The starting design, an antibody Fv, sat on a largely helical face of D-alanine--poly(phosphoribitol) ligase subunit 2 from Alphaproteobacteria. All structures and effects described here came from computational prediction, and none was confirmed by experiment.

Target sequence: MTNYVQWLKGWFAERAPEIKLAPEENFFEQGAIDSFGVIELIEEIEENYSIRFSNEDFQDRRFSSIKGLGELLAEKSQP

Starting design: VH: EVQLVESGGGLVQPGGSLRLSCAASGYSFSIYHANWVRQAPGKGLEWMGWIHSFLDETIYADSVKGRFTFSLDTSKSTAYLQMNSLRAEDTAVYYCARMRSGGLFGYWGQGTLVTVSS VL: DIQMTQSPSSLSASVGDRVTITCKASQNNNTSRAWYQQKPGKAPKALIYSTSNRFSGVPYRFSGSGSGTDFTLTISSLQPEDFATYYCQQHYGYLFTFGQGTKVEIK

The predicted pose of the binder on its target:
């Protein structure tokens, strides 16, 4: 079972070490990620986990937090 | 295979307007950002700017600022380039491109030609 | 502003030759460095990203290197299909800049 939440925590800790980001906090509102960072995150996820995001995923409220995105990724990786 | 397809190019008179489109072809994938790059005949590549849907962020190169407008319709997986007050020097093949990690333009459309001439 | 200068502007070489194209940035910003190949009438294709990484499907004869402001693209053994124009690219902040291009002609 892939632990997407743990991977995401590591990703943000490396790129925004100054920001203590709770798993349920909106990482856009906290300033933990910018436009280039979003592209890097999406491309790393799609390549590393063979997941393809849709436009609906980017509008999903869960996309904006570590916990929510982890849940979304778990759903998209199921057969 | 993921492909970007530009459309909307053609012949237009100076002072005219034209709207270009960039859409996914063959496979559904999100267009949450777009880069526009143009190439005048016999010349090199010129980056024109980019737009991002999440942060409502749009950056224009100085050469097109004020005359061109980028937009995204994420529900249609389509990016748009609205060109106004066209000049002869805007004659070029216009490409859209998807940026990848590291700032690489990994995917390009085949381009659409805009000719601005009387 | 960061400027990208490629050299040479054109070159002629034979099949099997080792070809080196140089790109110099006006400032060291230590951000993404990329190389593209463009054939007449076609869109550019990505070759190299992050200075030395080959993009998917790129033959091993293409390699990139460099540091600071000086970057190179090397084709270790030129093939007939490598006749093209090559562009370097870098990105600094939100701005992208391409070199002027290097046309490679096969003798």
């Amino acid at each position: 079972m892939t632990n997407y939440v743990q991977w995401l925590k590591g990703w943000f800790a490396e790129r925004a070490p100054e920001i203590k980001l709770a798993p349920e906090e909106n990482f856009f509102e906290q300033g933990a990620i910018d436009s280039f960072g979003v592209i890097e995150l999406i491309e790393e996820i799609e390549e590393n986990y063979s997941i393809r995001f849709s436009n609906e995923d980017f509008q999903d409220r869960r996309f904006s937090s570590i916990k929510g995105l982890g849940e979304l990724l778990a759903e998209k990786s199921q057969p | 295979e993921v492909q970007l397809v530009e459309s909307g190019g053609g012949l237009v008179q100076p002072g005219g307007s034209l709207r270009l489109s960039c859409a996914a072809s063959g496979y559904s994938f999100s267009i949450y950002h777009a880069n526009w790059v143009r190439q005048a005949p016999g010349k090199g590549l010129e980056w024109m700017g980019w737009i991002h849907s999440f942060l409502d962020e749009t950056i224009y190169a100085d050469s097109v600022k004020g005359r061109f407008t980028f937009s995204l319709d994420t529900s249609k997986s389509t990016a748009y380039l609205q060109m106004n007050s066209l000049r002869a020097e805007d004659t070029a093949v216009y490409y859209c491109a998807r940026m990848r990690s590291g700032g690489l333009f990994g995917y390009w459309g085949q381009g659409t030609l805009v000719t601005v001439s009387s | 502003d960061i400027q990208m200068t490629q050299s040479p502007s054109s070159l002629s070489a034979s099949v099997g030759d080792r070809v080196t194209i140089t790109c110099k940035a006006s400032q060291n910003n230590n951000t993404s460095r990329a190389w593209y190949q463009q054939k007449p009438g076609k869109a550019p294709k990505a070759l190299i990203y992050s200075t030395s990484n080959r993009f998917s499907g790129v033959p091993y004869r293409f390699s990139g290197s460099g540091s600071g402001t000086d970057f190179t693209l090397t084709i270790s053994s030129l093939q007939p299909e490598d006749f093209a124009t090559y562009y370097c690219q870098q990105h600094y902040g939100y701005l992208f800049t391409f070199g002027q291009g290097t046309k490679v002609e096969i003798k």

Numbering runs sequentially along each chain; antibody residues are marked heavy or light, and unmarked residues are the target's. Heavy CDR1 and CDR2 covered a hydrophobic patch formed by F28, V38, I39, I42 and F58. Heavy CDR3 formed salt bridges with E43 and E46, while light CDR3 joined heavy W50 and heavy M99 around F36.

The first mutant was heavy F54→Y/R100→K/S101→W. Heavy F54 had packed against F28, V38, F58 and F63, heavy R100 had paired with E43, and heavy S101 had grazed E40 and E43. Predicted affinity fell. The mutant could not be placed reliably, so the cause was unclear, although a hydroxyl may suit the hydrophobic patch poorly.

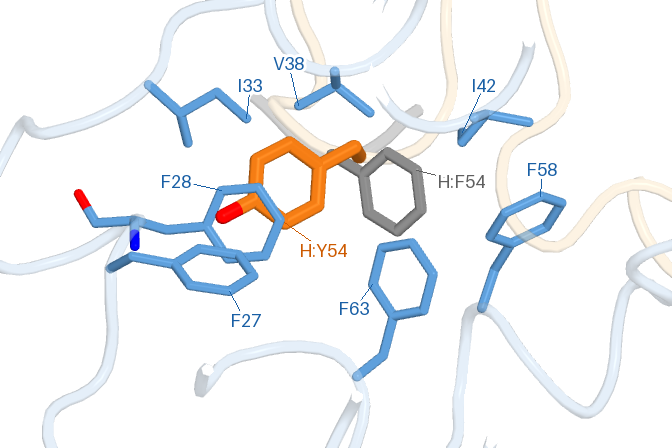
Heavy F54→Y near F28, V38, F58 and F63, overlaid on the earlier pose, with the old side chain gray, the new one orange and target residues blue. Here and below, any dashes link polar atoms that lie close in one sampled model; some don't hold up in repeat predictions, and the text doesn't count them.

Heavy Y32→D/F54→M/L55→K altered neighboring loops. Besides the phenylalanine, it replaced a tyrosine that touched I39, I42 and F58 and hydrogen-bonded to E43, and a leucine resting on F28, D34 and S35. The modelled interaction weakened, and the starting design remained the current lead. Again no dependable pose emerged; placing charges against nonpolar surface was plausibly costly.

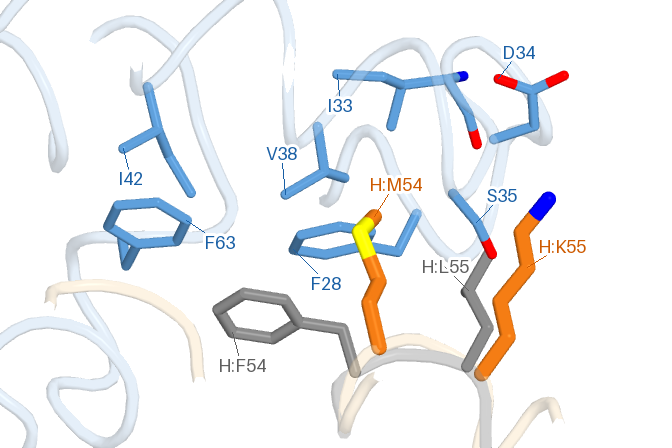
Heavy F54→M/L55→K near F28, D34, S35 and V38, overlaid on the earlier pose.

Heavy S101→K/G103→A was combined with light F55→L. Of the original residues, only the serine had made steady, if faint, contact, at E40 and E43. Predicted affinity rose, and this mutant became the current lead. Heavy K101 lay along E40 and E43, bonded to E43 through its backbone and formed a salt bridge with E47. Heavy A103 brushed F36, and light L55 stayed clear of the target. Charge complementarity probably helped, despite lost bonds from heavy Y32 and heavy R98 to E43, but no substitution was tested alone.

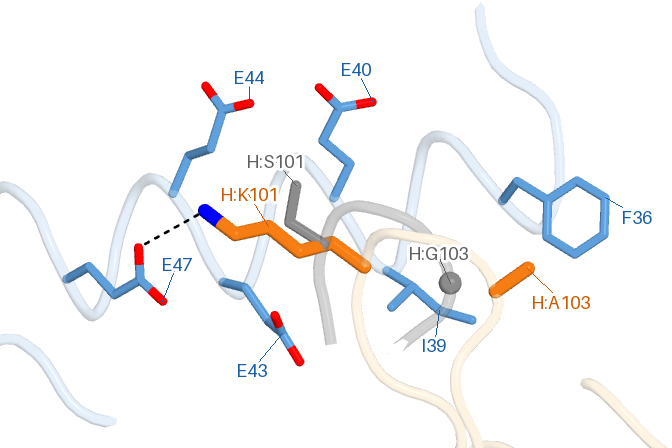
Heavy S101→K/G103→A beside F36, E40, E43 and E47.

Heavy S28→G with light G93→A changed a serine lying against R52 and a glycine just reaching F36. The computed effect was neutral, and neither was kept. Heavy G28 only skimmed R52 and F53, light A93 made no lasting contact, and light Y94 gained a hydrogen bond to D34. The original contacts apparently contributed little.

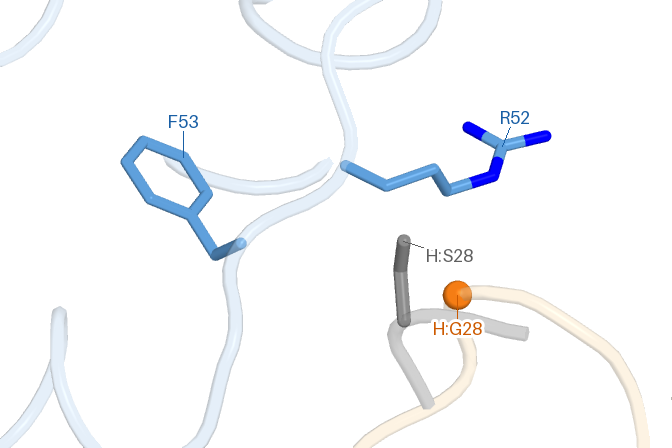
Heavy S28→G beside R52 and F53.

Heavy S30→L/L55→F enlarged the residue touching N55 and F58 and the one touching F28, D34 and S35. The modelled interaction became much stronger, and both substitutions were carried forward. The pose shifted: heavy L30 met F58 and Q59, heavy F55 added V38 to its contacts, heavy I31 reached V38 and I42, and heavy S28 bonded to N55. Although heavy Y32 left I42 and F58, fuller coverage of the hydrophobic patch may explain the pair's gain.

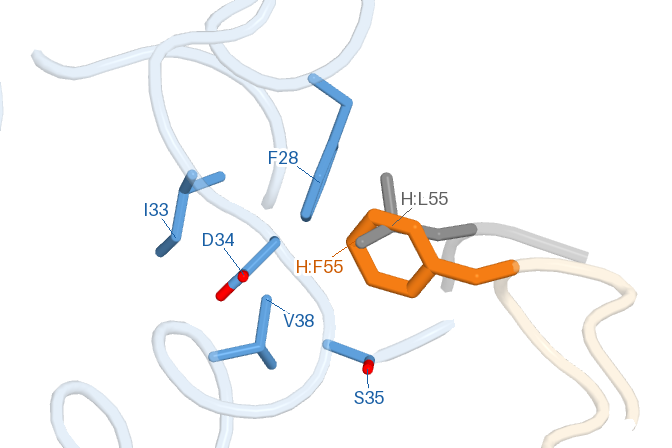
Heavy L55→F beside F28, D34, S35 and V38.

Heavy S28→P then replaced the serine that hydrogen-bonded to N55. This was computed to be favorable and gave a new current lead. The proline packed against S54, N55 and F58, while the backbones of heavy F29 and heavy L30 bonded to N55. A compact nonpolar side chain seemed to fit this edge of the patch, and the ring may also have steadied the loop.

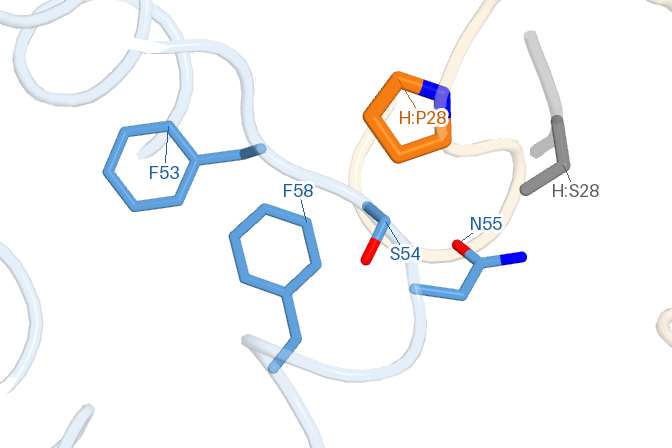
Heavy S28→P beside S54, N55 and F58, with the earlier binder overlaid on the new pose.

In heavy F29→W/F55→Y/A103→G, the original residues had supplied, respectively, a backbone bond to N55, packing on F28, D34, S35 and V38, and contact with F36. Predicted affinity fell sharply. Heavy W29 scarcely reached N55, heavy Y55 lost V38, and heavy G103 left F36 for a faint contact with E40. Heavy L30 also released N55, so the penalty may have been spread over several sites.

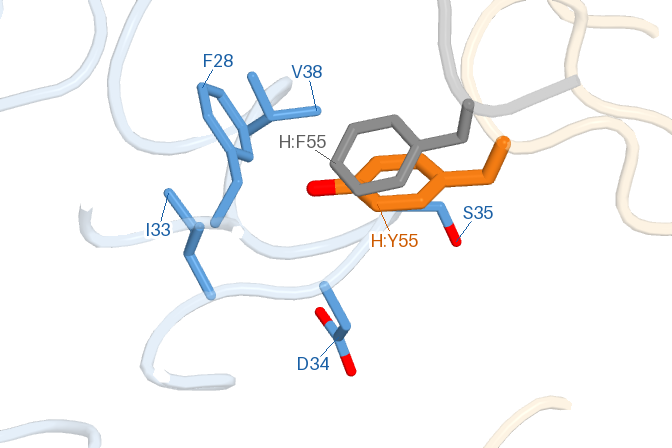
Heavy F55→Y beside F28, D34, S35 and V38.

Heavy H33→R/G102→R replaced a histidine that bonded to S35 and packed against S35, F36 and I39, and a glycine whose backbone bonded to E40. The pair was computed to be strongly unfavorable. Heavy R102 formed a salt bridge with E40, but heavy R33 lost I39, heavy W50 lost F36, and heavy Y32 lost E43. The long arginines probably disturbed close packing that an extra ion pair could not repay.

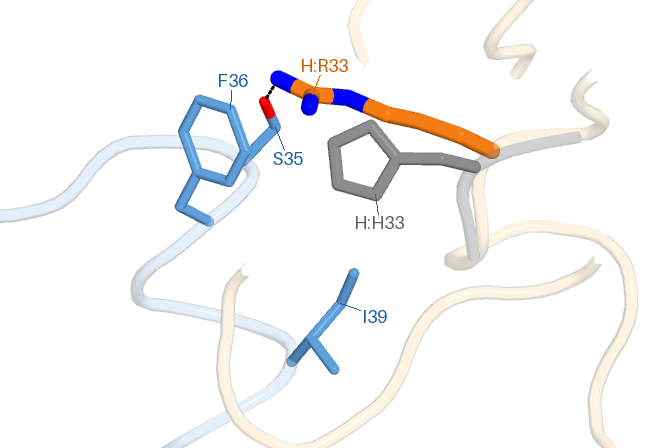
Heavy H33→R beside S35, F36 and I39.

Heavy F55→I/R98→L removed the ring lying across F28 and V38 and an arginine that again paired with E43. A much weaker interaction was predicted. Heavy I55 missed V38, and heavy L98 had no stable partner. Heavy F29 now met I39, I42 and F58, but the CDR1 backbone bonds to N55 disappeared. Both the lost charge and the shorter reach could have contributed.

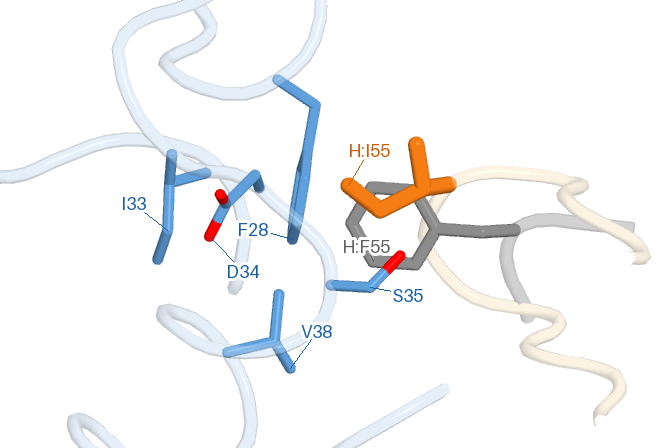
Heavy F55→I beside F28, D34, S35 and V38.

Light F96→Y added a hydroxyl to a ring packed against F36. Predicted affinity held steady, and the current lead stood. The tyrosine preserved that packing, suggesting that either ring served, although heavy R100 lost its salt bridge to E43.

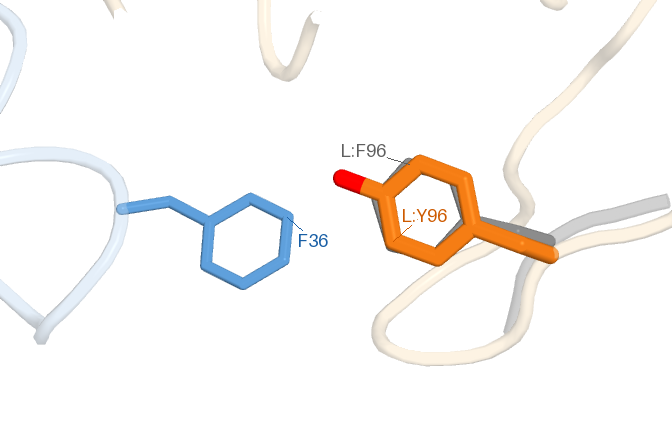
Light F96→Y beside F36.

Heavy H52→N/F54→I/K101→H changed the histidine on S35, the phenylalanine on F28 and F58, and the lysine spanning E40, E43 and E47. The modelled interaction grew weaker. Heavy N52 lost contact, heavy I54 retained only F58, and heavy H101 kept only the backbone bond to E43. Histidine, shorter than lysine and mostly uncharged, was presumably a poorer partner for the glutamates, though the lost CDR2 packing may have mattered as much.

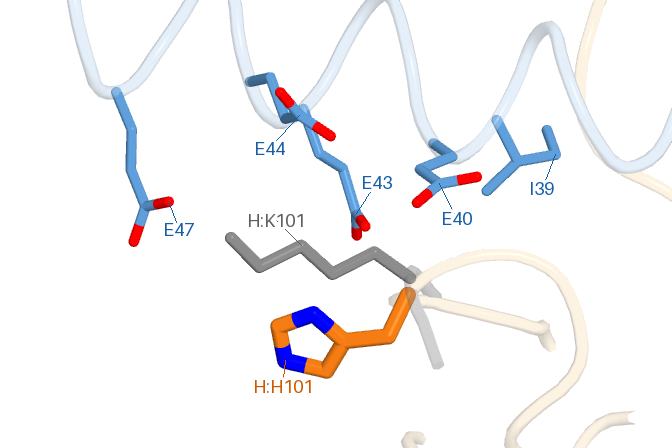
Heavy K101→H beside E40, E43 and E47.

Light G93→L/Y94→E replaced a glycine at the fringe of F36 and a tyrosine that packed on F36 and bonded to D34. The pair was computed to make little difference and was not retained. Light L93 remained marginal, and light E94 still touched F36 without bonding to D34, implying that this bond was dispensable.

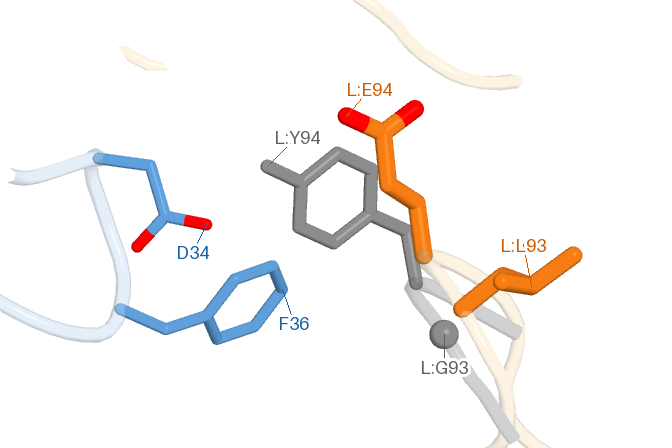
Light G93→L/Y94→E beside D34 and F36.

Heavy P28→V exchanged the proline resting on S54, N55 and F58. Predicted affinity was essentially unchanged, so proline stayed. Valine touched the same residues, and heavy L30 regained F58 while the backbone bonds to N55 were lost. Nonpolar packing therefore seemed more important here than the proline ring itself.

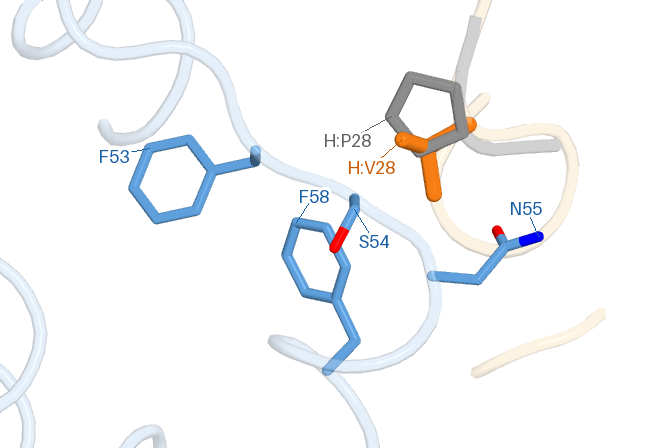
Heavy P28→V beside S54, N55 and F58.

Heavy Y32→R/F54→I with light Y94→L removed aromatic residues from I39 and E43, from F28 and F58, and from D34 and F36, respectively. The modelled interaction weakened greatly. In a shifted pose, heavy R32 paired with E46 and touched F53 and F58, heavy I54 moved onto V38, I39, I42 and F58, and light L94 merely grazed S35. Heavy P28 lost its contacts, and the new ones apparently did not compensate for the displacement.

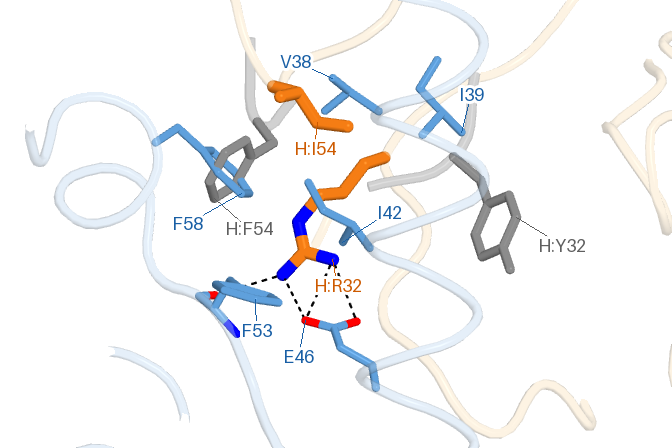
Heavy Y32→R/F54→I near I39, E46, F53 and F58, with the earlier binder overlaid on the new pose.

Heavy P28→G/F54→L with light Y94→S trimmed the side chains on S54, N55 and F58, on F28 and F58, and on D34 and F36. The combination was computed to be unfavorable. Heavy G28 only brushed R52, the backbone bonds to N55 vanished, heavy L54 exchanged F28 for V38, and light S94 hardly reached F36. Reduced packing was the likely cause.

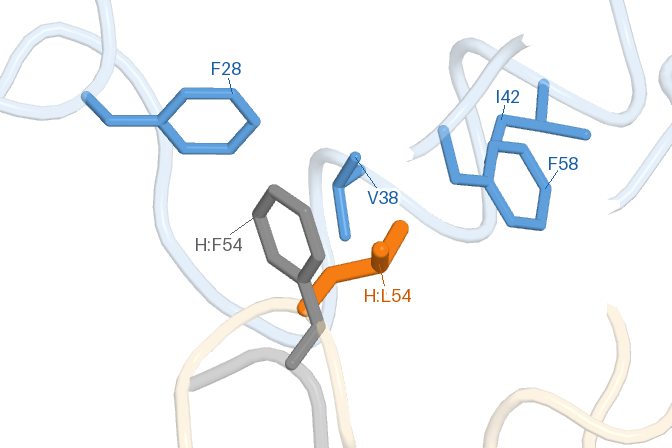
Heavy F54→L beside F28, V38 and F58.

Light Y94→K replaced the tyrosine contacting D34 and F36. Predicted affinity neither rose nor fell appreciably, and the current lead was kept. Lysine packed on F36 without pairing with D34. Since glutamate had also been tolerated, charge appeared to matter little here.

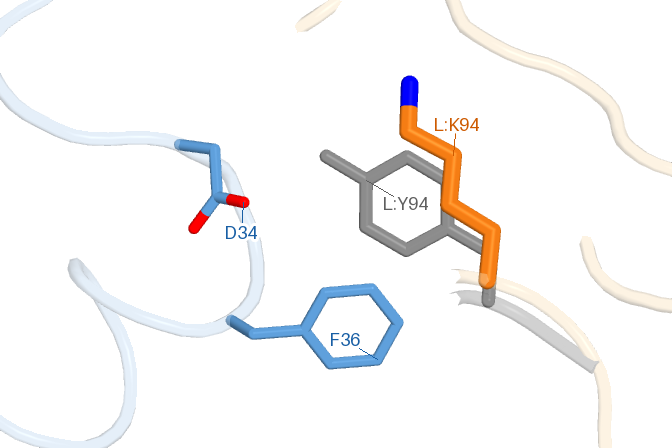
Light Y94→K beside D34 and F36.

The best design overall carried heavy S28→P/S30→L/L55→F/S101→K/G103→A and light F55→L. Its interface was modelled with confidence, and its predicted affinity was far above that of the starting design.

Final design: VH: EVQLVESGGGLVQPGGSLRLSCAASGYPFLIYHANWVRQAPGKGLEWMGWIHSFFDETIYADSVKGRFTFSLDTSKSTAYLQMNSLRAEDTAVYYCARMRKGALFGYWGQGTLVTVSS VL: DIQMTQSPSSLSASVGDRVTITCKASQNNNTSRAWYQQKPGKAPKALIYSTSNRLSGVPYRFSGSGSGTDFTLTISSLQPEDFATYYCQQHYGYLFTFGQGTKVEIK

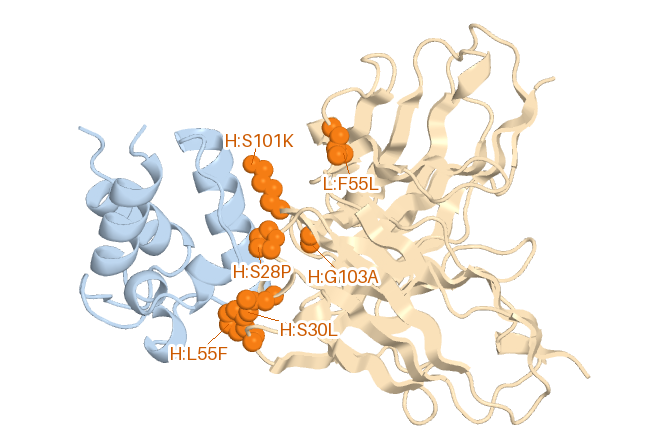
The final complex, with the target pale blue, the binder pale orange and the substituted side chains as orange spheres.

Overall, the predictions favored nonpolar coverage of F28, V38 and F58, with phenylalanine at heavy 54 and 55, leucine at heavy 30, and proline or valine at heavy 28 beside N55. Every mutant replacing either phenylalanine fared worse, although each also carried other substitutions. Against E40, E43 and E47, they favored long cationic side chains, as in heavy R98, R100 and K101. Between these regions, heavy Y32 and H33 covered I39, while heavy W50, M99 and A103 and light CDR3 enclosed F36. Light 94 accepted tyrosine, glutamate or lysine, and light 96 accepted phenylalanine or tyrosine. The predictions argued against shrinking or adding polarity to the residues on the hydrophobic patch, introducing charge at heavy 32 or 33, and gaining salt bridges at the expense of close packing.